# Reading a nanobody interface on holo-[acyl-carrier-protein] synthase

A glutamate sits on one helix of holo-[acyl-carrier-protein] synthase, its negative charge flanked by a phenylalanine and an isoleucine. It belongs to a site that mixes charged and greasy side chains, and a 120-residue nanobody is modelled against that site with all three of its binding loops, CDR1, CDR2 and CDR3.

The target, from the Terrabacteria group: MITGIGVDIVDLARFDRAITRTPKLVPRLFAESERDLPLHSLAARFAAKEAVIKALGRADVVRAIDIEVVSDEHGNPSLHLHGAVAELAAQRGIRHWHLTMTHDAGVACAFVVAETEDAR

The starting nanobody: QVQLVESGGGVVQPGRSLRLSCAASGYTAMVTEMGWYRQAPGKQRELVASIIYIAGDTNYADSVKGRFTISRDNSKNTMYLQMNSLKPEDTAVYYCAKTPLFLAGGRIYWGQGTQVTVSS

Modelled complex:
């Protein structure tokens, strides 16, 4: 059962300017494993973090660093949740997260689906 | 939705102090910039001070540097402007503003404004 859906769109130029003006945003928003990625990849990962919040419908317990995007050997992204975000997802019975990301036309976009176990 | 409520305005003599408060409600984004703008009669609205909420990074108009201090209280979702050594030139309606830092097409959300009058 799908229990949540989230989408977010990040403006690449605004993201670039903000990170350039305030470099300490990077370690506050991104896990160490994410920080060395190119600008468009960082922006897409931020969009993924926002999309997770929207899928959960709860912003008050969420830190961006606790929502990690990990790529496999083929470049396929997946979500690794930590801390209070992971606890909230477990409390809600969320078993599966689906993530896709893209960038084009000056934006990065992420789309997230949260699923519980099937009810029978 | 997003609501911004200012308070703390009033009439004071030159050289005195005021503290403005902006209580924010409603979710905007994980990373926002909040600020104070002012508009004197017959003039355009101008930025006075801003803060990137998660980073604490601040910016000030030259006319208020050293006199005004912007700060935040994350536990109360409230932003403050401490205004010291007030001058007649500081007389204006002061507006609280909030914007998503990275969102494509992001808009500035405005409060209703609070009057500050500095006169002998």
């Amino acid at each position: 059962m799908i229990t949540g859906i989230g989408v977010d769109i990040v403006d690449l130029a605004r993201f670039d300017r903000a990170i350039t003006r305030t470099p300490k945003l990077v370690p506050r928003l991104f896990a160490e494993s994410e920080r060395d990625l190119p600008l468009h990849s960082l922006a897409a990962r931020f969009a993924a973090k926002e999309a997770v919040i929207k899928a959960l419908g709860r912003a008050d317990v969420v830190r961006a660093i606790d929502i990690e995007v990990v790529s496999d050997e083929h470049g396929n992204p997946s979500l690794h949740l930590h801390g209070a975000v992971a606890e909230l997802a477990a409390q809600r019975g969320i078993r599966h997260w689906h993530l896709t990301m893209t960038h084009d036309a000056g934006v990065a976009c992420a789309f997230v689906v949260a699923e519980t176990e099937d009810a029978r | 939705q997003v609501q911004l409520v200012e308070s703390g305005g009033g009439v004071v003599q030159p050289g005195r102090s005021l503290r403005l408060s902006c209580a924010a409600s409603g979710y905007t984004a994980m990373v926002t910039e909040m600020g104070w703008y002012r508009q004197a009669p017959g003039k355009q609205r101008e930025l006075v001070a801003s803060i990137i909420y998660i980073a604490g990074d601040t910016n000030y108009a030259d006319s208020v540097k050293g006199r005004f201090t912007i700060s935040r209280d994350n536990s109360k979702n409230t932003m403050y402007l401490q205004m010291n050594s007030l001058k007649p030139e500081d007389t204006a309606v002061y507006y609280c503003a909030k914007t998503p830092l990275f969102l494509a097409g992001g808009r500035i959300y405005w409060g209703q404004g609070t009057q500050v009058t500095v006169s002998s």

Every structure and every effect on binding here comes from computation rather than experiment. Each variant is made from the best design so far, called the reference, and compared with it. Replacements and numbered "positions" always belong to the binder.

## CDR1 and CDR2 against the helices

Honestly, A to G at position 55 looks like a step backward in predicted binding. In the starting CDR2, this alanine rests against target K24 and L25, and its backbone hydrogen-bonds to target K24 and R28. The glycine variant cannot be placed reliably, perhaps because it loses a methyl group and loosens the loop.

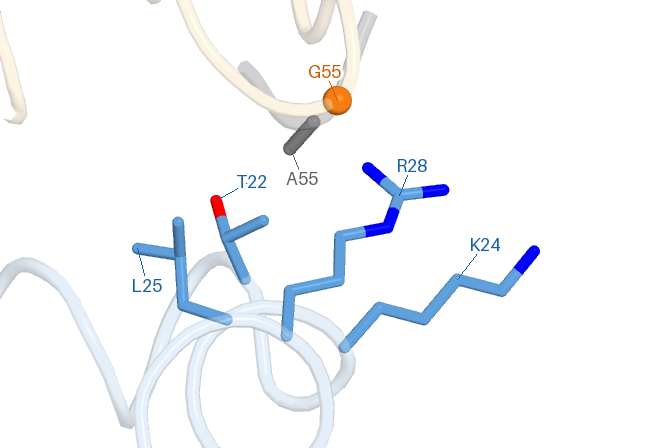
A to G at position 55 beside target K24, L25 and R28, with the old side chain gray, the new one orange and target residues blue. Here and below, any dashes link polar atoms that lie close in one sampled model; some don't hold up in repeat predictions, and the text doesn't count them.

Next comes A to S at position 29, in CDR1. Predicted call: it enhances binding. Alanine only grazes the target's glutamate, E50, whereas serine offers it a hydrogen bond, a likely source of the gain. Elsewhere, binder Y27 meets target I53, binder I54 settles against target R28, and that arginine no longer lies near the like charge of binder R72. This variant becomes the reference.

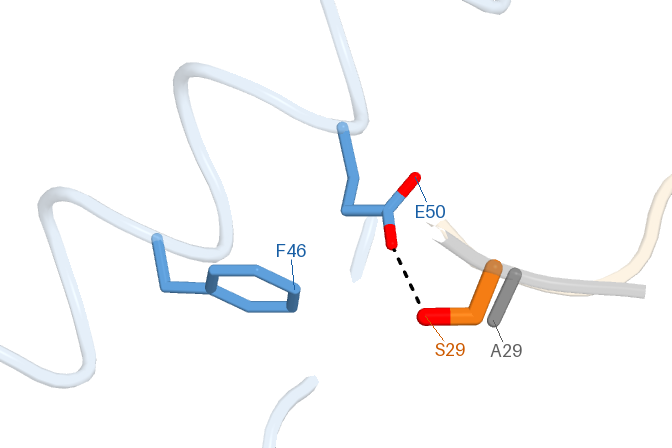
A to S at position 29, with target F46 and E50.

Scoring Y to F at position 27 puts its predicted binding far below the reference. The CDR1 tyrosine hydrogen-bonds to target E50 while lying against target I53 and A59. Phenylalanine keeps the ring but yields no dependable binding arrangement, which suggests that the missing hydroxyl helps anchor the loop.

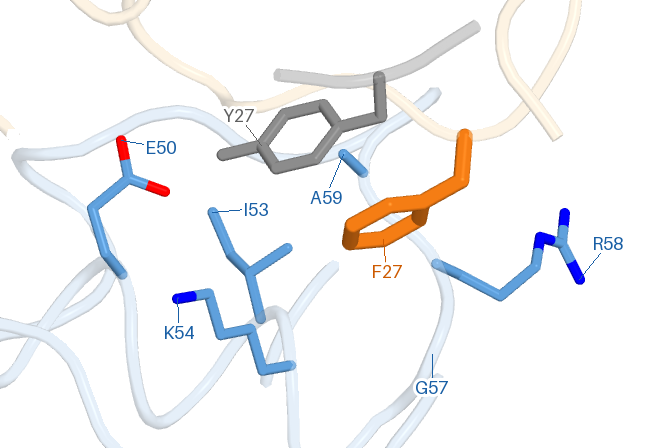
Y to F at position 27, with target E50, I53 and A59.

For predicted binding, A to V at position 55 makes the nanobody superior to the reference. In that reference, alanine touches only target L25, but valine reaches K24 and R28 as well. Lysine and arginine have long hydrocarbon stems that plausibly suit its branched, nonpolar shape. Binder I52 also picks up target T22, and V55 is carried forward alongside S29.

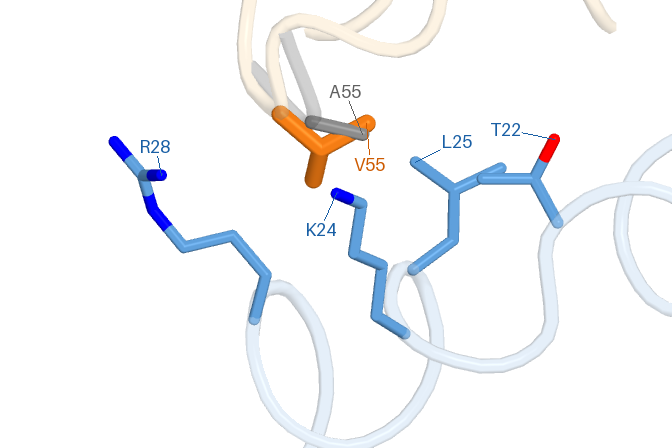
A to V at position 55, with target K24, L25 and R28.

## Around the target's F46

The variant pairing V to Q at position 55 with F to V at position 102 honestly looks like a predicted setback. Glutamine trades target L25 and R28 for T22, keeping K24. In CDR3, the smaller valine retains target F15, F46 and a backbone bond to D11, but gives up V10, A18 and L29. Thinner hydrophobic packing may be the cause, though neither replacement can be blamed alone.

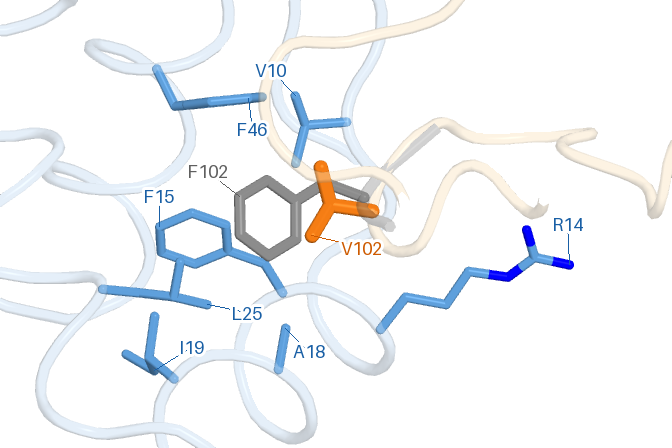
F to V at position 102, with target V10, F15, A18 and F46.

Consider M to R at position 30: the prediction is reduced binding. This CDR1 methionine nestles among target F46, K49, E50, I53 and A64. Arginine finds hydrogen bonds to the target backbone at A59 and V62, but leaves F46, K49 and A64. The bonds from binder S29 to target E50 and binder A104 to target I9 also disappear. The new polar contacts apparently do not repay those losses.

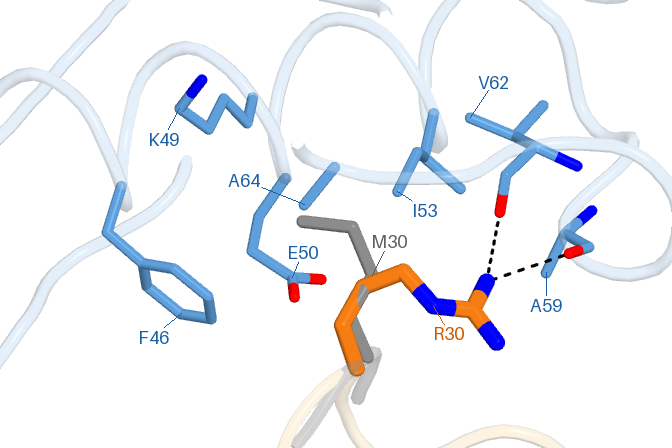
M to R at position 30, with target F46, E50, A59 and V62.

The calculation places V to Y at position 31 below the reference. Valine sits against target L29 and F46, and tyrosine keeps both while extending to E50. Meanwhile, binder Y27 and S29 lose their hydrogen bonds to that glutamate, so the larger ring seems to crowd its CDR1 neighbors.

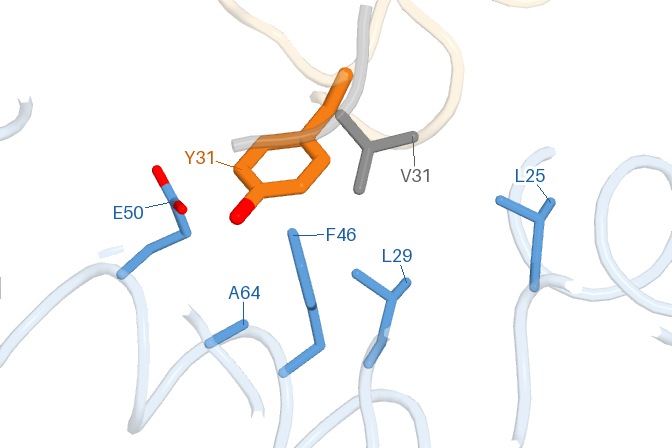
V to Y at position 31, with target L29, F46 and E50.

## CDR3 near the target's R14

In terms of modelled binding, G to L at position 106 leaves the nanobody on par with the reference. Both residues merely brush target R14, so the added bulk seems to find little to hold. Binder A104 loses its packing against target D11 at no evident cost, and the glycine stays.

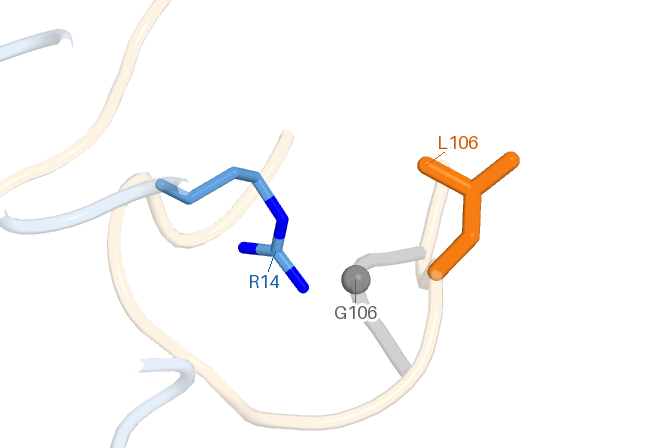
G to L at position 106, with target R14.

## The CDR1 cluster and its CDR2 flank

Taken together, M to V at position 30 and D to W at position 57 look like a step backward in the predictions. Valine keeps the backbone bond to target E50, but of methionine's packing partners only F46 remains. In CDR2, tryptophan lies against target R21 and T22, giving up aspartate's hydrogen bond to T22 and salt bridge with K24. Either replacement could account for the decline.

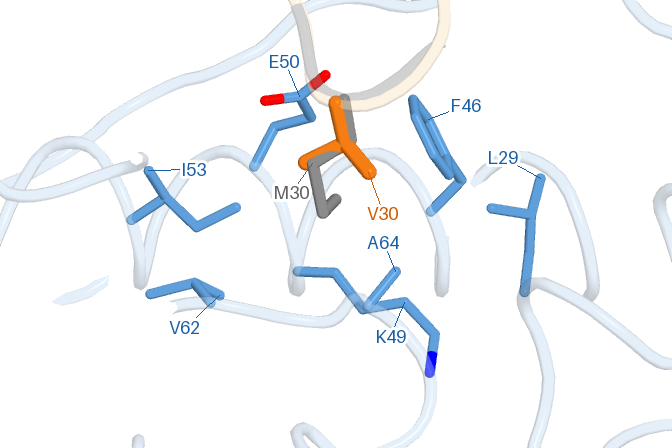
M to V at position 30, with target F46, K49, E50, I53 and A64.

Now take Y to M at position 27. Predicted call: it sharply reduces binding. Methionine still touches target I53 and adds K54, but loses A59 and the hydrogen bond to E50. As with phenylalanine, a nonpolar side chain appears unable to do tyrosine's whole job.

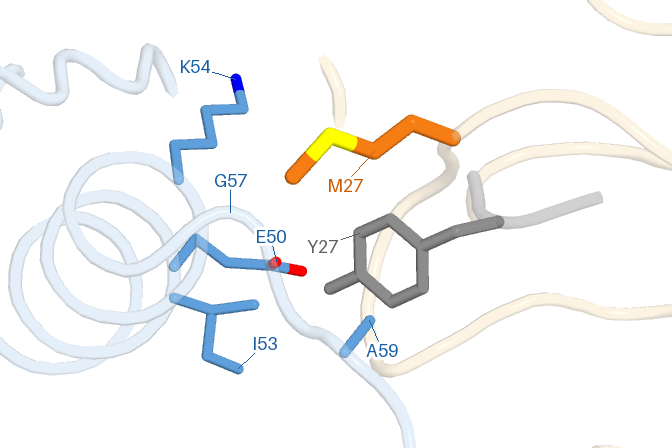
Y to M at position 27, with target E50, I53, K54 and A59.

Scoring Y to F at position 27 together with T to V at position 28 predicts binding far below the reference. Valine reaches target K54, where threonine has no lasting contact, but phenylalanine holds nothing steadily. Since the phenylalanine also fares badly alone, the missing hydroxyl is the likelier cause, and the valine does not rescue it.

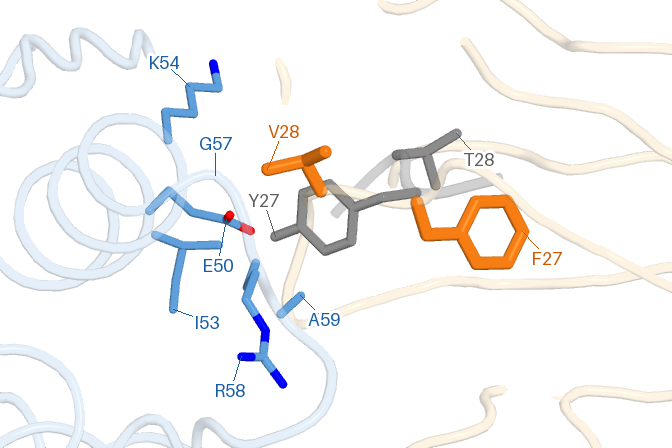
Y to F at position 27 and T to V at position 28, with target E50, I53 and K54.

As for expected binding, V to F at position 31 makes the nanobody far inferior to the reference. The ring keeps target L29 and F46 and adds E50 and A64. However, binder M30 loses target F46, K49 and its backbone bond to E50. Both aromatics tried here seem to gain contacts at their neighbors' expense.

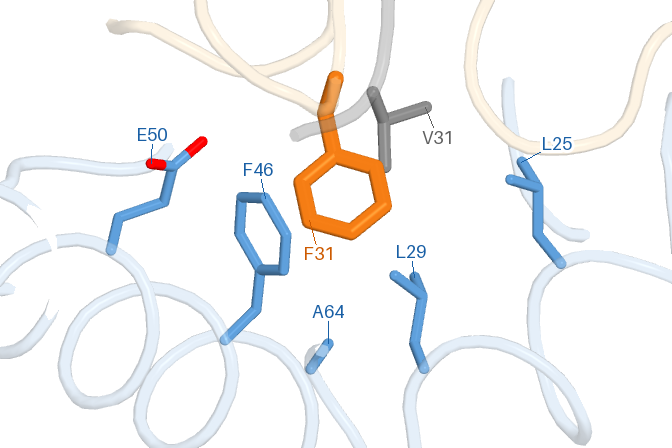
V to F at position 31, with target L29, F46, E50 and A64.

Honestly, combining M to V at position 30 with V to G at position 55 looks like a large predicted step backward. The reference uses these side chains to cover the patches around target F46 and L25, respectively. Shortening both may remove too much support, but no trustworthy complex emerges to show which contacts go.

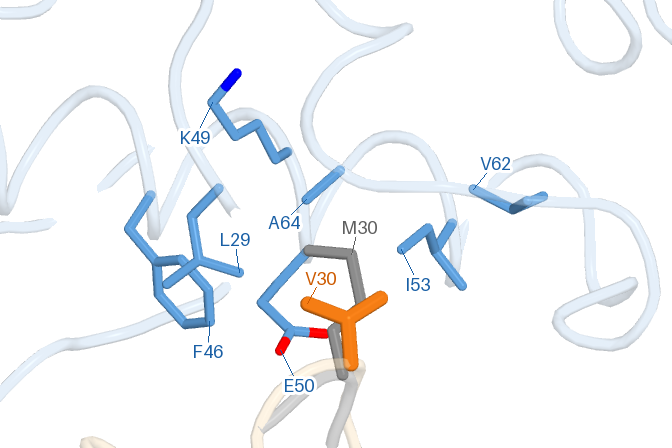
M to V at position 30, with target F46, K49, I53 and A64.

## Along the target from D11 to K24

Turn to T to E at position 99 plus F to M at position 102, both in CDR3. The prediction is enhanced binding. Threonine hardly reaches target R14, while glutamate forms a salt bridge with it. Methionine keeps target F15, A18, F46 and the backbone bond to D11, though it lets go of V10 and L29. Charge pairing and a more flexible fit could both help, and their shares cannot be separated. Both replacements enter the reference.

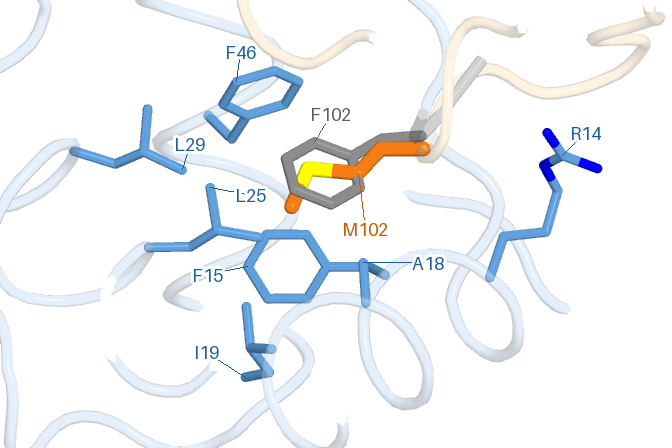
F to M at position 102, with target R14, F15, A18 and F46.

The computed ranking puts L to E at position 101 far below the new reference. Leucine's backbone hydrogen-bonds to target R14, whereas glutamate only skims that arginine despite its opposite charge. Over in CDR1, binder Y27 loses target E50 and I53. The whole interface may be shifting, although the local contacts do not explain why.

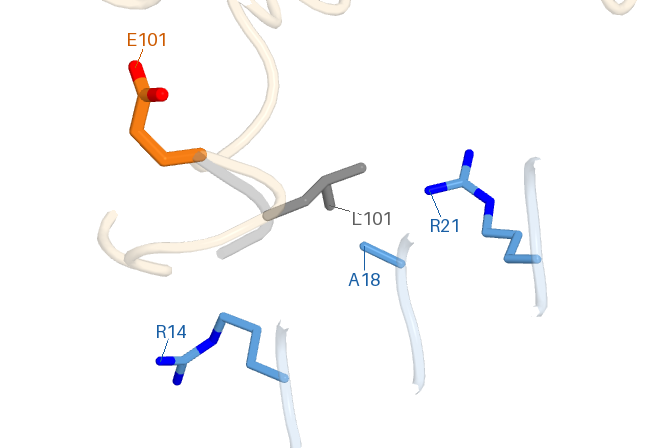
L to E at position 101, with target R14, A18 and R21.

For predicted binding, D to T at position 57 leaves the nanobody level with the reference. Threonine preserves the packing against target T22 and drops the salt bridge with K24, suggesting that this charge pair contributes little overall. The reference keeps its aspartate.

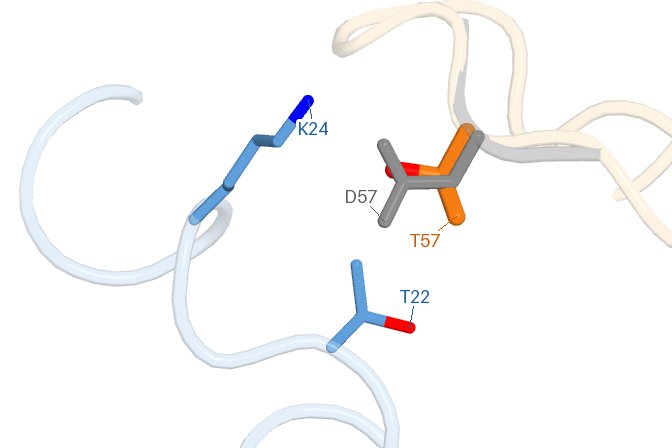
D to T at position 57, with target T22 and K24.

Frankly, M to L at position 102 looks like a loss in modelled binding. Leucine still meets target F15 and F46, but loses A18 and the backbone bond to D11. New packing by binder L103 and A104 does not make up the difference. A branched side chain may seat the loop less well against the target's strand, and methionine stays.

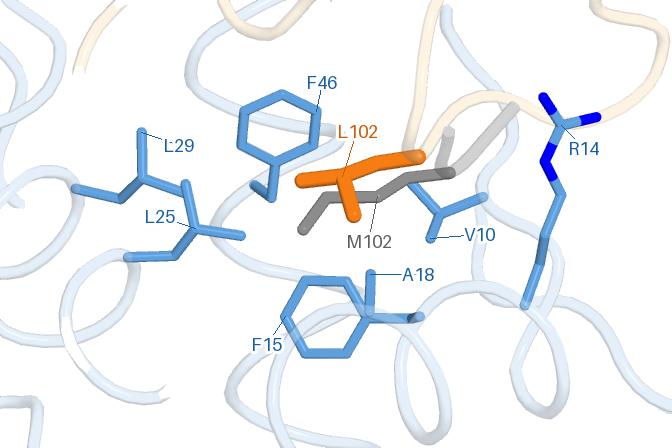
M to L at position 102, with target F15, A18 and F46.

## The whole interface

The best design carries A to S at position 29, A to V at position 55, T to E at position 99 and F to M at position 102. It is predicted to bind far better than the start, and its interface is modelled with confidence.

Its sequence: QVQLVESGGGVVQPGRSLRLSCAASGYTSMVTEMGWYRQAPGKQRELVASIIYIVGDTNYADSVKGRFTISRDNSKNTMYLQMNSLKPEDTAVYYCAKEPLMLAGGRIYWGQGTQVTVSS

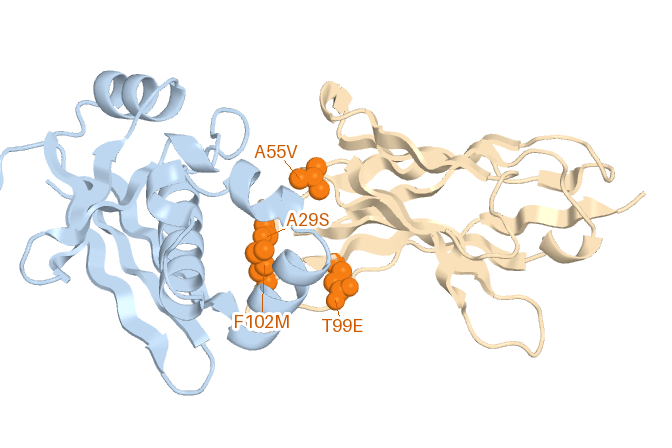
The whole final complex, with the target pale blue, the binder pale orange and side chains that differ from the start as orange spheres.

In CDR1, the predictions favor hydroxyl groups aimed at target E50, from tyrosine at position 27 and serine at position 29. Beside them, they favor a long, nonpolar methionine at position 30 and a compact valine at position 31. In CDR2, they prefer valine at position 55 against target K24, L25 and R28, while position 57 accepts aspartate or threonine.

In CDR3, the favored combination is glutamate at position 99, facing target R14, with methionine at position 102 among target F15, A18 and F46. The loop's backbone stays bonded to target I9, D11 and R14.

The predictions argue against losing the hydroxyl at position 27, and against arginine at 30, aromatic rings at 31, glycine at 55, glutamate at 101 and leucine at 102. Across this site, they favor side chains that fill the available space while leaving their neighbors' hydrogen bonds intact.